Refining a Minibinder Against a Mycobacteriales DUF4926 Protein

The target, a DUF4926 domain-containing protein from Mycobacteriales: MGGVSAMKPEEFDIVRLVRPLQDHDLPVGAEGTVVMDYTQYRPEEAPVSYEVEFTNTDHETLAVVTVREEDLQVVNRGGLSNPTPA

The starting design, a 92-residue minibinder: NSKKARRKARRRGLPTVEAAVEYALKSDPELRNDKEFNDSISLFLKYKSEIISLQKKIKKKPSPELKKEFKEAKSKLIEHYLKIYNIVLAAI

Predicted complex (target, then binder):
Amino acid sequence: MGGVSAMKPEEFDIVRLVRPLQDHDLPVGAEGTVVMDYTQYRPEEAPVSYEVEFTNTDHETLAVVTVREEDLQVVNRGGLSNPTPA
Amino acid sequence: NSKKARRKARRRGLPTVEAAVEYALKSDPELRNDKEFNDSISLFLKYKSEIISLQKKIKKKPSPELKKEFKEAKSKLIEHYLKIYNIVLAAI
């Protein structure tokens, strides 16, 4: 039940699809990392969107896709807010 | 390229750079040969590849140098993102 709240995606977050992206052969539940948050720079009429790198279980890139916020669910806050500095 | 077509495109939104480029080329096919348009697309794709690579390196081993490179590459990506949309909006 991770990520039940509608958190705003942030860069470095782990997210998953709540709808399939057929053009990229990505099913519901496909997981990826937010690479870019376009929401602060979007033109007036562009939807709220993010660049997401989707990976397989071997961490190989399956696709890098611009995805609407409404199609994403935050699974894990992956931020650089220093939870464990190395 | 009618006023009605522009209004329709604005109401539906342009969810991605790819969709915006596709719509602009329908409205003004000569953009296929426009240097500024094509350069902006190429640079956008270049910097997208760079930020992906840098993000992976940062996740593996953060460093101030990598974070600086990441910030600089994002700034460049956004510059070309905005140029593409400005050209698209002017064309439709």

The site on the target centers on strands that present hydrophobic Phe12, Val35, Met36 and Val64, bordered by acidic Glu11, Glu51 and Glu53. It extends past Tyr38 and Tyr41 to a loop carrying Pro43, Glu44 and Glu45. The binder covers most of this surface with helices 4 and 5, while helix 1 reaches the acidic loop. Every structure and binding outcome described here is computed rather than measured.

Round 1 makes the substitution K56R in helix 4, and the predicted affinity improves. Like the lysine, binder Arg56 forms a salt bridge with target Glu53 and a hydrogen bond to target Thr61. The partners are unchanged, so the contacts alone do not explain the gain, though the broad guanidinium group may serve both more easily. K56R is carried forward.

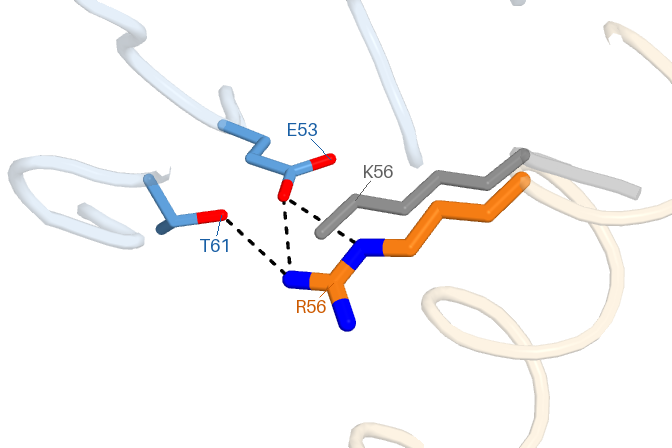
K56R beside target Glu53 and Thr61, with the old side chain gray, the new one orange and target residues blue. Here and below, any dashes link polar atoms that lie close in one sampled model; some don't hold up in repeat predictions, and the text doesn't count them.

Round 2 tries L14F+I58P, which according to the prediction binds far worse than the best design so far. Beforehand, binder loop residue Leu14 grazes target Pro47, and Ile58 in helix 4 rests against target Phe12. The variant cannot be placed reliably on the target. Proline, which lacks a backbone amide hydrogen, may disrupt the helix, but the two substitutions cannot be judged separately. Both are dropped.

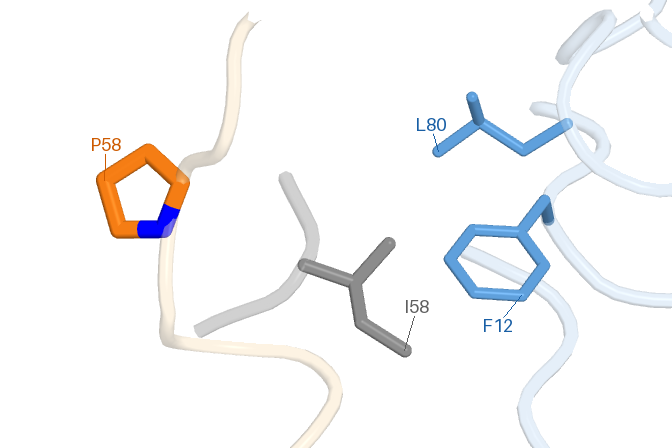
I58P with target Phe12 and Leu80, the variant overlaid on the earlier design.

In round 3, the F70M variant is predicted to perform worse than the best design so far. Binder Phe70, in helix 5, lies against target Phe12, whereas methionine finds no lasting partner. Binder Ile52 and Lys59 also lose their packing against target Val35 and Phe12, respectively. A rigid aromatic ring seems to support this area better than a flexible chain, and Phe70 stays.

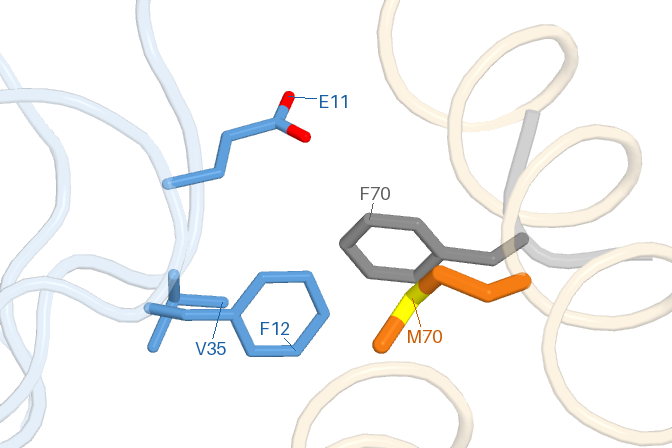
F70M with target Glu11, Phe12 and Val35.

Round 4 introduces I51F, and the expected effect on affinity is strongly detrimental. Binder Ile51, in helix 4, fits against target Val35 and Met36. With phenylalanine there, no dependable binding arrangement emerges. Both side chains are hydrophobic, so the likely difficulty is the size and shape of the ring. Ile51 is retained.

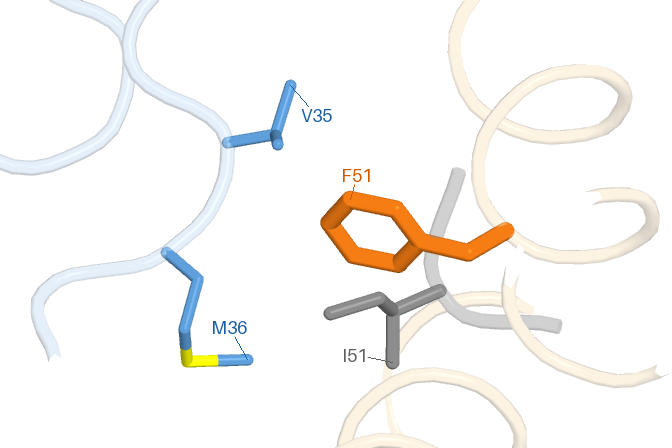
I51F with target Val35 and Met36.

For K59W, in round 5, the predicted affinity declines sharply. Binder Lys59, in helix 4, lies along target Phe12 and hydrogen-bonds to target Thr33, using both its hydrocarbon stem and its charged tip. The variant's placement is uncertain, but a bulky indole plausibly cannot play this double role. The substitution is discarded.

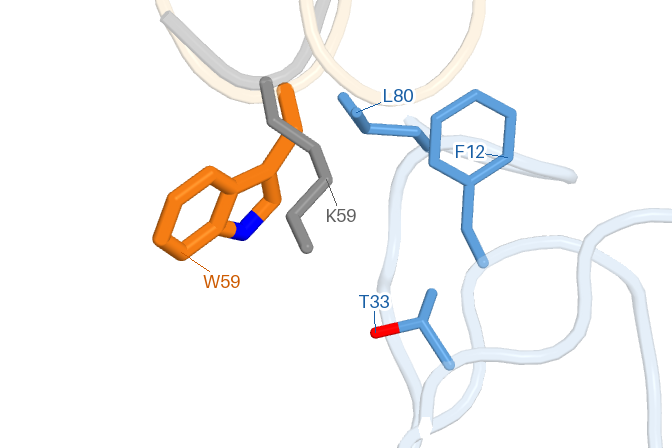
K59W with target Phe12, Thr33 and Leu80, the variant overlaid on the earlier design.

Round 6 tests L77M, which is predicted to bind much like the best design so far. Binder Leu77, in helix 5, contacts target Met36, and methionine keeps that contact while also reaching target Tyr38. The longer reach brings no clear benefit, so Leu77 remains.

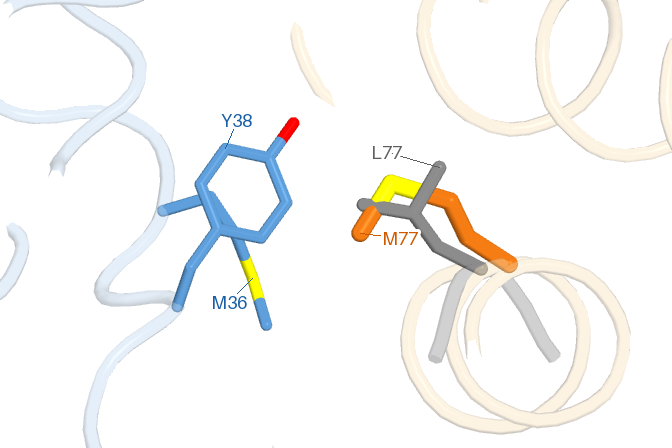
L77M with target Met36 and Tyr38.

In round 7, the K59H variant is modelled to perform far worse than the best design so far. The contacts of binder Lys59 with target Phe12 and Thr33 again give way to an uncertain complex. Histidine is much smaller than tryptophan, so bulk alone is an unlikely explanation. Both lack lysine's flexible chain and dependable positive charge, which may be what the position needs. Lys59 stays.

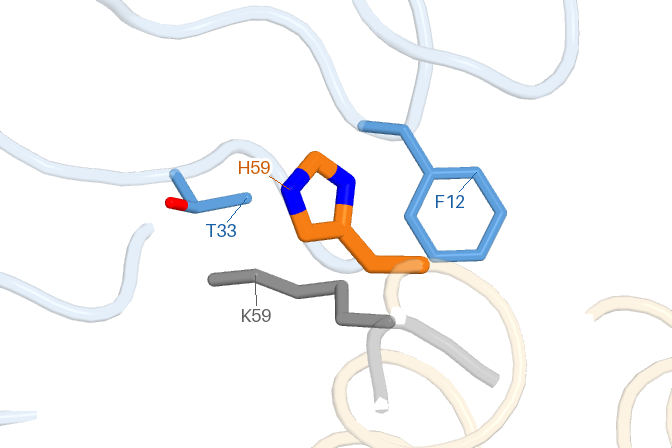
K59H with target Phe12 and Thr33.

Round 8 combines P15H+F70Y, and the expected effect on affinity is beneficial. In the binder's loop, Pro15 only brushes target Pro47, Ser49 and Thr66, while histidine settles against target Pro47 and Arg68. Binder Tyr70 preserves the ring contact with target Phe12 and adds hydrogen bonds to target Glu11 and the backbone of Val35. Either the fuller loop packing or the new hydroxyl could account for the gain, and both substitutions are carried forward.

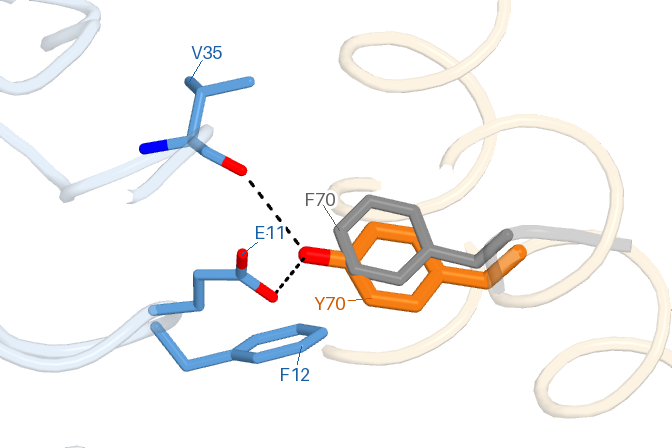
F70Y with target Glu11, Phe12 and Val35.

For L82E, in round 9, the predicted affinity improves greatly. Binder position 82, in helix 5, only skims target Tyr41 with either side chain, so the local contacts do not explain the result. Elsewhere, binder Arg10 gains a salt bridge with target Glu45, binder Leu14 packs against that same glutamate, and binder Tyr81 reaches target Tyr41, although binder Tyr70 loses its backbone hydrogen bond. A charged residue at this edge may favor a slightly different seating of the binder. L82E is carried forward.

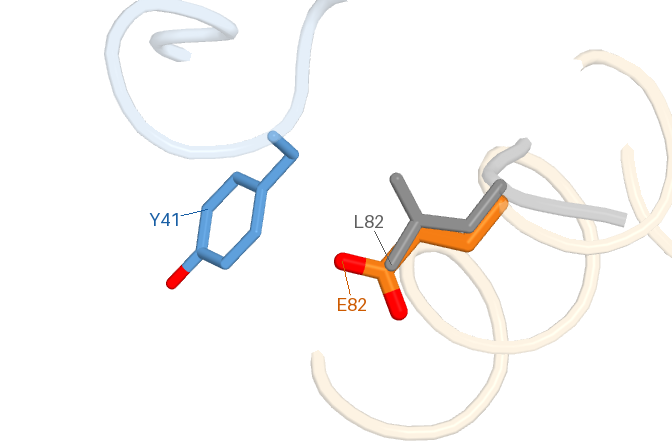
L82E with target Tyr41.

Round 10 makes L14K, which according to the prediction binds far worse than the best design so far. Binder Leu14 leans on target Glu45, but lysine holds no persistent contact despite its complementary charge. The salt bridge from binder Arg10 to that glutamate also disappears, as does the contact of binder His15 with target Thr66. Leucine may help position this whole loop, and it is retained.

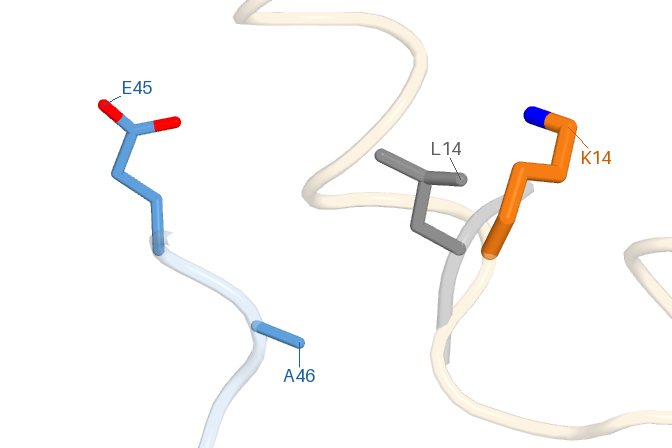
L14K with target Glu45 and Ala46.

In round 11, the L14F+K48Y variant is predicted to perform far worse than the best design so far. Binder Phe14 gives up target Glu45 for a glancing contact with Pro47, and the binder's Arg10 salt bridge is again lost. In helix 4, Tyr48 hydrogen-bonds to target Glu51 and the backbone of Val64, but cannot reproduce lysine's salt bridge with Glu51. New hydrogen bonds apparently do not make up for the lost charge pairs, though either substitution could be responsible. Neither is kept.

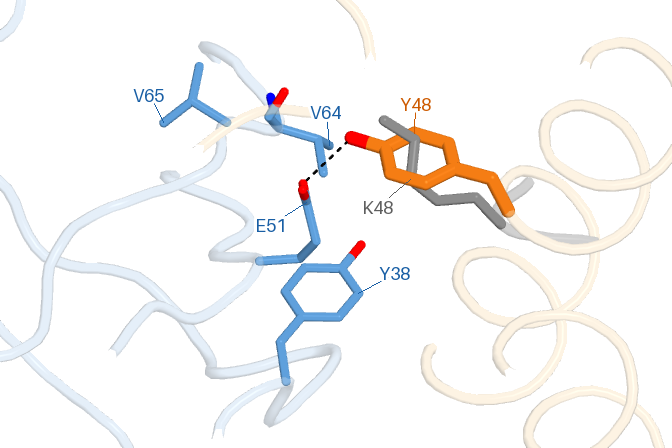
K48Y with target Tyr38, Glu51, Val64 and Val65.

Round 12 tries K59R, and no clear effect on affinity is expected. Binder Arg59 still lies along target Phe12, trades the hydrogen bond to target Thr33 for packing, and adds a salt bridge with target Glu53. Its tolerance, set against tryptophan and histidine, supports a preference for a long, flexible, positive side chain. With no gain, the design keeps Lys59.

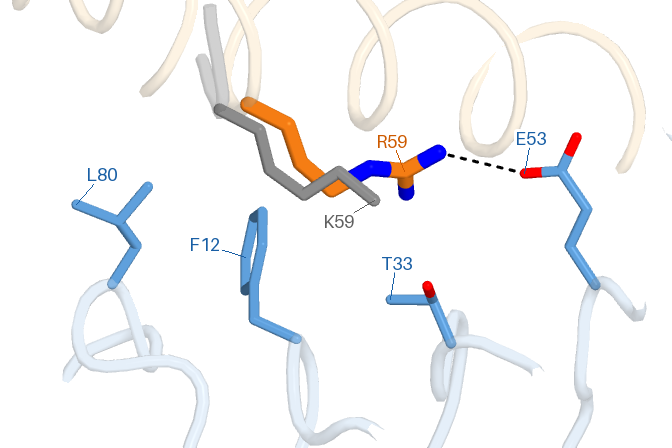
K59R with target Phe12, Thr33, Glu53 and Leu80.

For L14M+K74R, in round 13, the computed affinity declines. Binder Met14 leaves target Glu45 and only grazes Pro47, and binder Tyr81 loses target Tyr41. In helix 5, Arg74 repeats lysine's salt bridge with target Glu11 and its packing against Glu11 and Met36. Binder Arg12 gains a salt bridge with target Glu70 and a backbone hydrogen bond to target Arg68, but also approaches that arginine's like charge. The contacts cast more suspicion on position 14, without isolating it, and the pair is dropped.

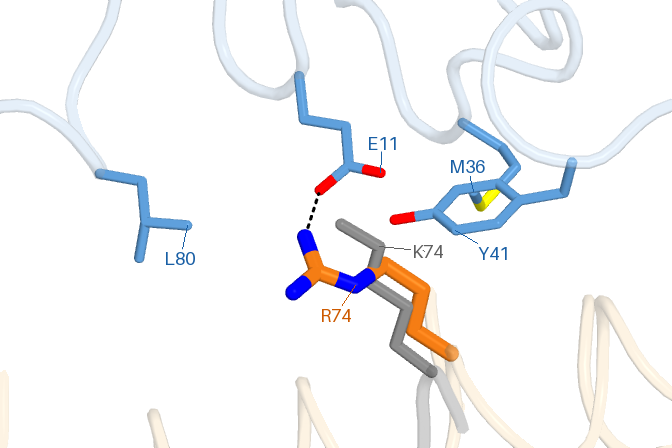
K74R with target Glu11, Met36, Tyr41 and Leu80.

Round 14 introduces T16S+Y85F, and the predicted effect on affinity is beneficial. Each substitution trims a small group while preserving a contact: binder loop residue 16 still meets target Thr66, and residue 85 in helix 5 still meets target Pro43. Farther away, binder Lys8 and Arg11 take over from Arg10 and Leu14 at target Glu45, and Arg11 hydrogen-bonds to the backbone of target Glu44. This rearrangement may underlie the gain, which cannot be assigned to either substitution alone. Both are carried forward.

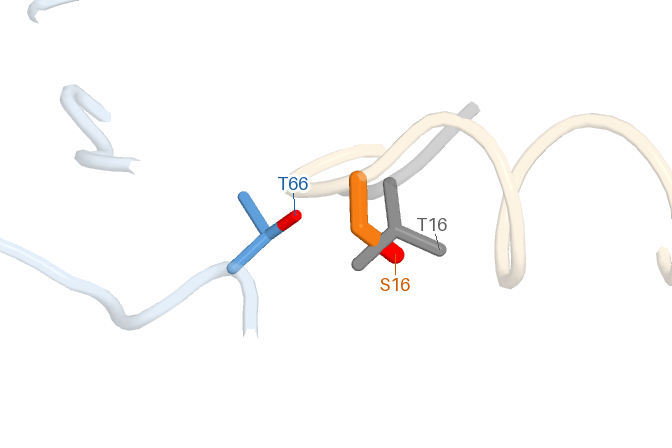
T16S with target Thr66.

Round 15 tests I78H+E82M, both in helix 5, and the variant is predicted to bind far worse than the best design so far. Binder Ile78 spans target Met36, Tyr38 and Tyr41, whereas the more polar histidine keeps only Tyr41. Binder Met82 makes just marginal contact with target Tyr41 and Arg42, and displaces the glutamate favored in round 9. Both the thinner hydrophobic packing and the lost charge may contribute, and neither substitution is kept.

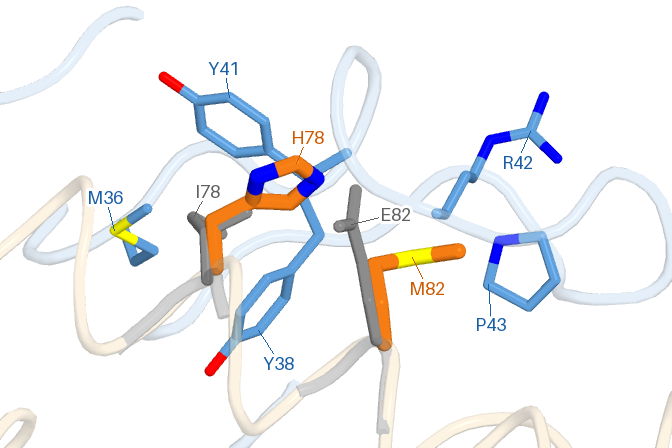
I78H+E82M with target Met36, Tyr38, Tyr41, Arg42 and Pro43.

In round 16, K74R alone is modelled to perform on par with the best design so far. Arginine again matches lysine, pairing with target Glu11 and lying against target Met36. Either positive residue seems to serve, which points further toward L14M as the liability in round 13, although the surrounding design has since changed. Binder Lys74 stays.

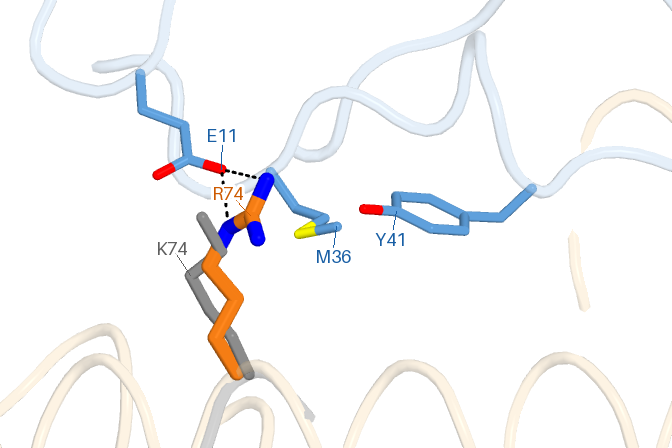
K74R with target Glu11, Met36 and Tyr41.

Round 17 makes Y81F, with no appreciable effect on affinity expected. Either ring at this helix 5 position rests against target Tyr38, Tyr41 and Arg42. The aromatic surface therefore appears to matter more than the hydroxyl, and the binder keeps Tyr81.

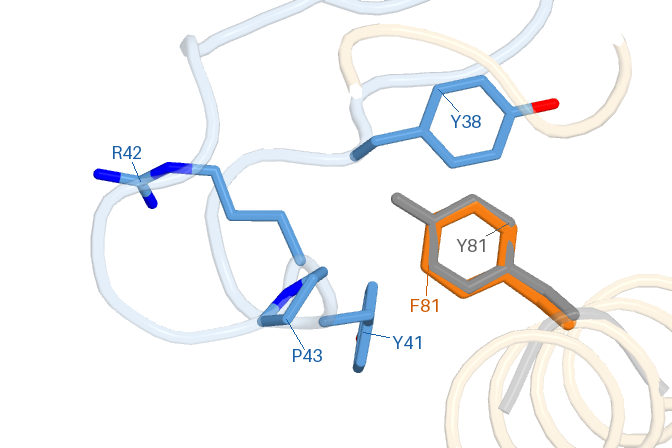
Y81F with target Tyr38, Tyr41, Arg42 and Pro43.

For R7E+E82L, in round 18, the predicted affinity declines. Binder Arg7, in helix 1, forms a salt bridge with target Glu45, while glutamate makes no stable contact and may be repelled by the acidic loop. Binder Arg11 and Arg12 also lose their hydrogen bonds to the target. Binder Leu82 skims target Tyr41 just as glutamate does, but undoes an earlier gain, so the charge reversal cannot take sole blame. The pair is discarded.

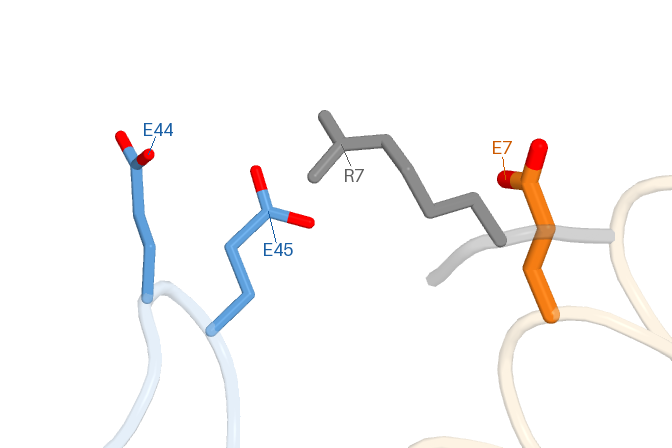
R7E with target Glu44 and Glu45.

Round 19 tries K8I+R11Q, which according to the prediction binds about as well as the best design so far. Both helix 1 positions still lie against target Glu45, and the hydrogen bond from binder residue 11 moves from the backbone of target Glu44 to that of Glu45. Such contacts need no positive charge, which may explain the tolerance. Neither substitution is adopted.

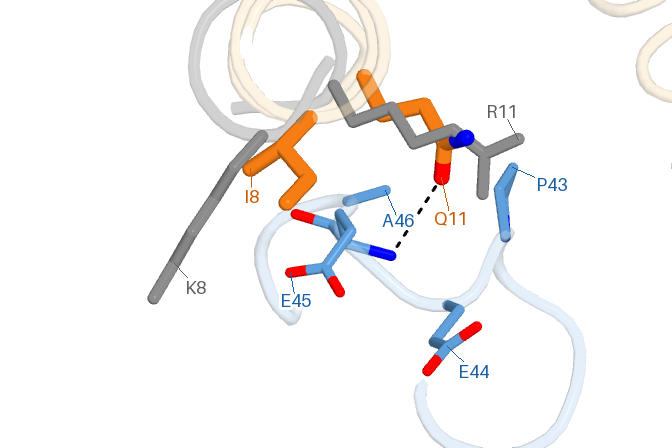
K8I+R11Q with target Pro43, Glu44, Glu45 and Ala46.

The best design overall comes from round 14 and carries P15H+T16S+K56R+F70Y+L82E+Y85F. It is predicted to bind far better than the starting design, and its interface is modelled with confidence.

Its sequence is: NSKKARRKARRRGLHSVEAAVEYALKSDPELRNDKEFNDSISLFLKYKSEIISLQRKIKKKPSPELKKEYKEAKSKLIEHYEKIFNIVLAAI

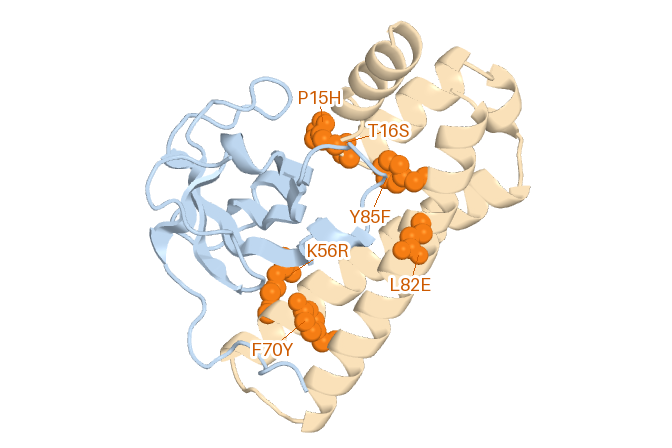
The whole final complex, with the target pale blue, the binder pale orange and the side chains that differ from the start as orange spheres.

Against this target, the predictions favor a closely fitted hydrophobic center. Binder Ile51 and Ile52 cover target Val35, and binder Leu77 and Ile78 cover target Met36, with methionine acceptable at 77. Target Phe12 is flanked by binder Gln55, Ile58, a long positive side chain at 59 and an aromatic ring at 70. Further rings at binder positions 81 and 85 cover the target's stretch from Tyr38 to Pro43.

Around that center, the predictions favor positive side chains facing the target's glutamates: binder Arg7 for Glu45, Lys48 for Glu51, Arg56 for Glu53, and lysine or arginine at 74 for Glu11. They also favor leucine at binder position 14 and glutamate at 82, although neither makes much direct contact in the final complex. His15, Ser16, Tyr70 and Phe85 in the binder are supported only as members of pairs. The clearest things to avoid are a bulky ring at 51, rings at 59, loss of the ring at 70 and lysine at 14. On the weaker evidence of paired substitutions, the predictions also disfavor proline within helix 4, histidine at 78 and removal of the positive charge at 7 or 48.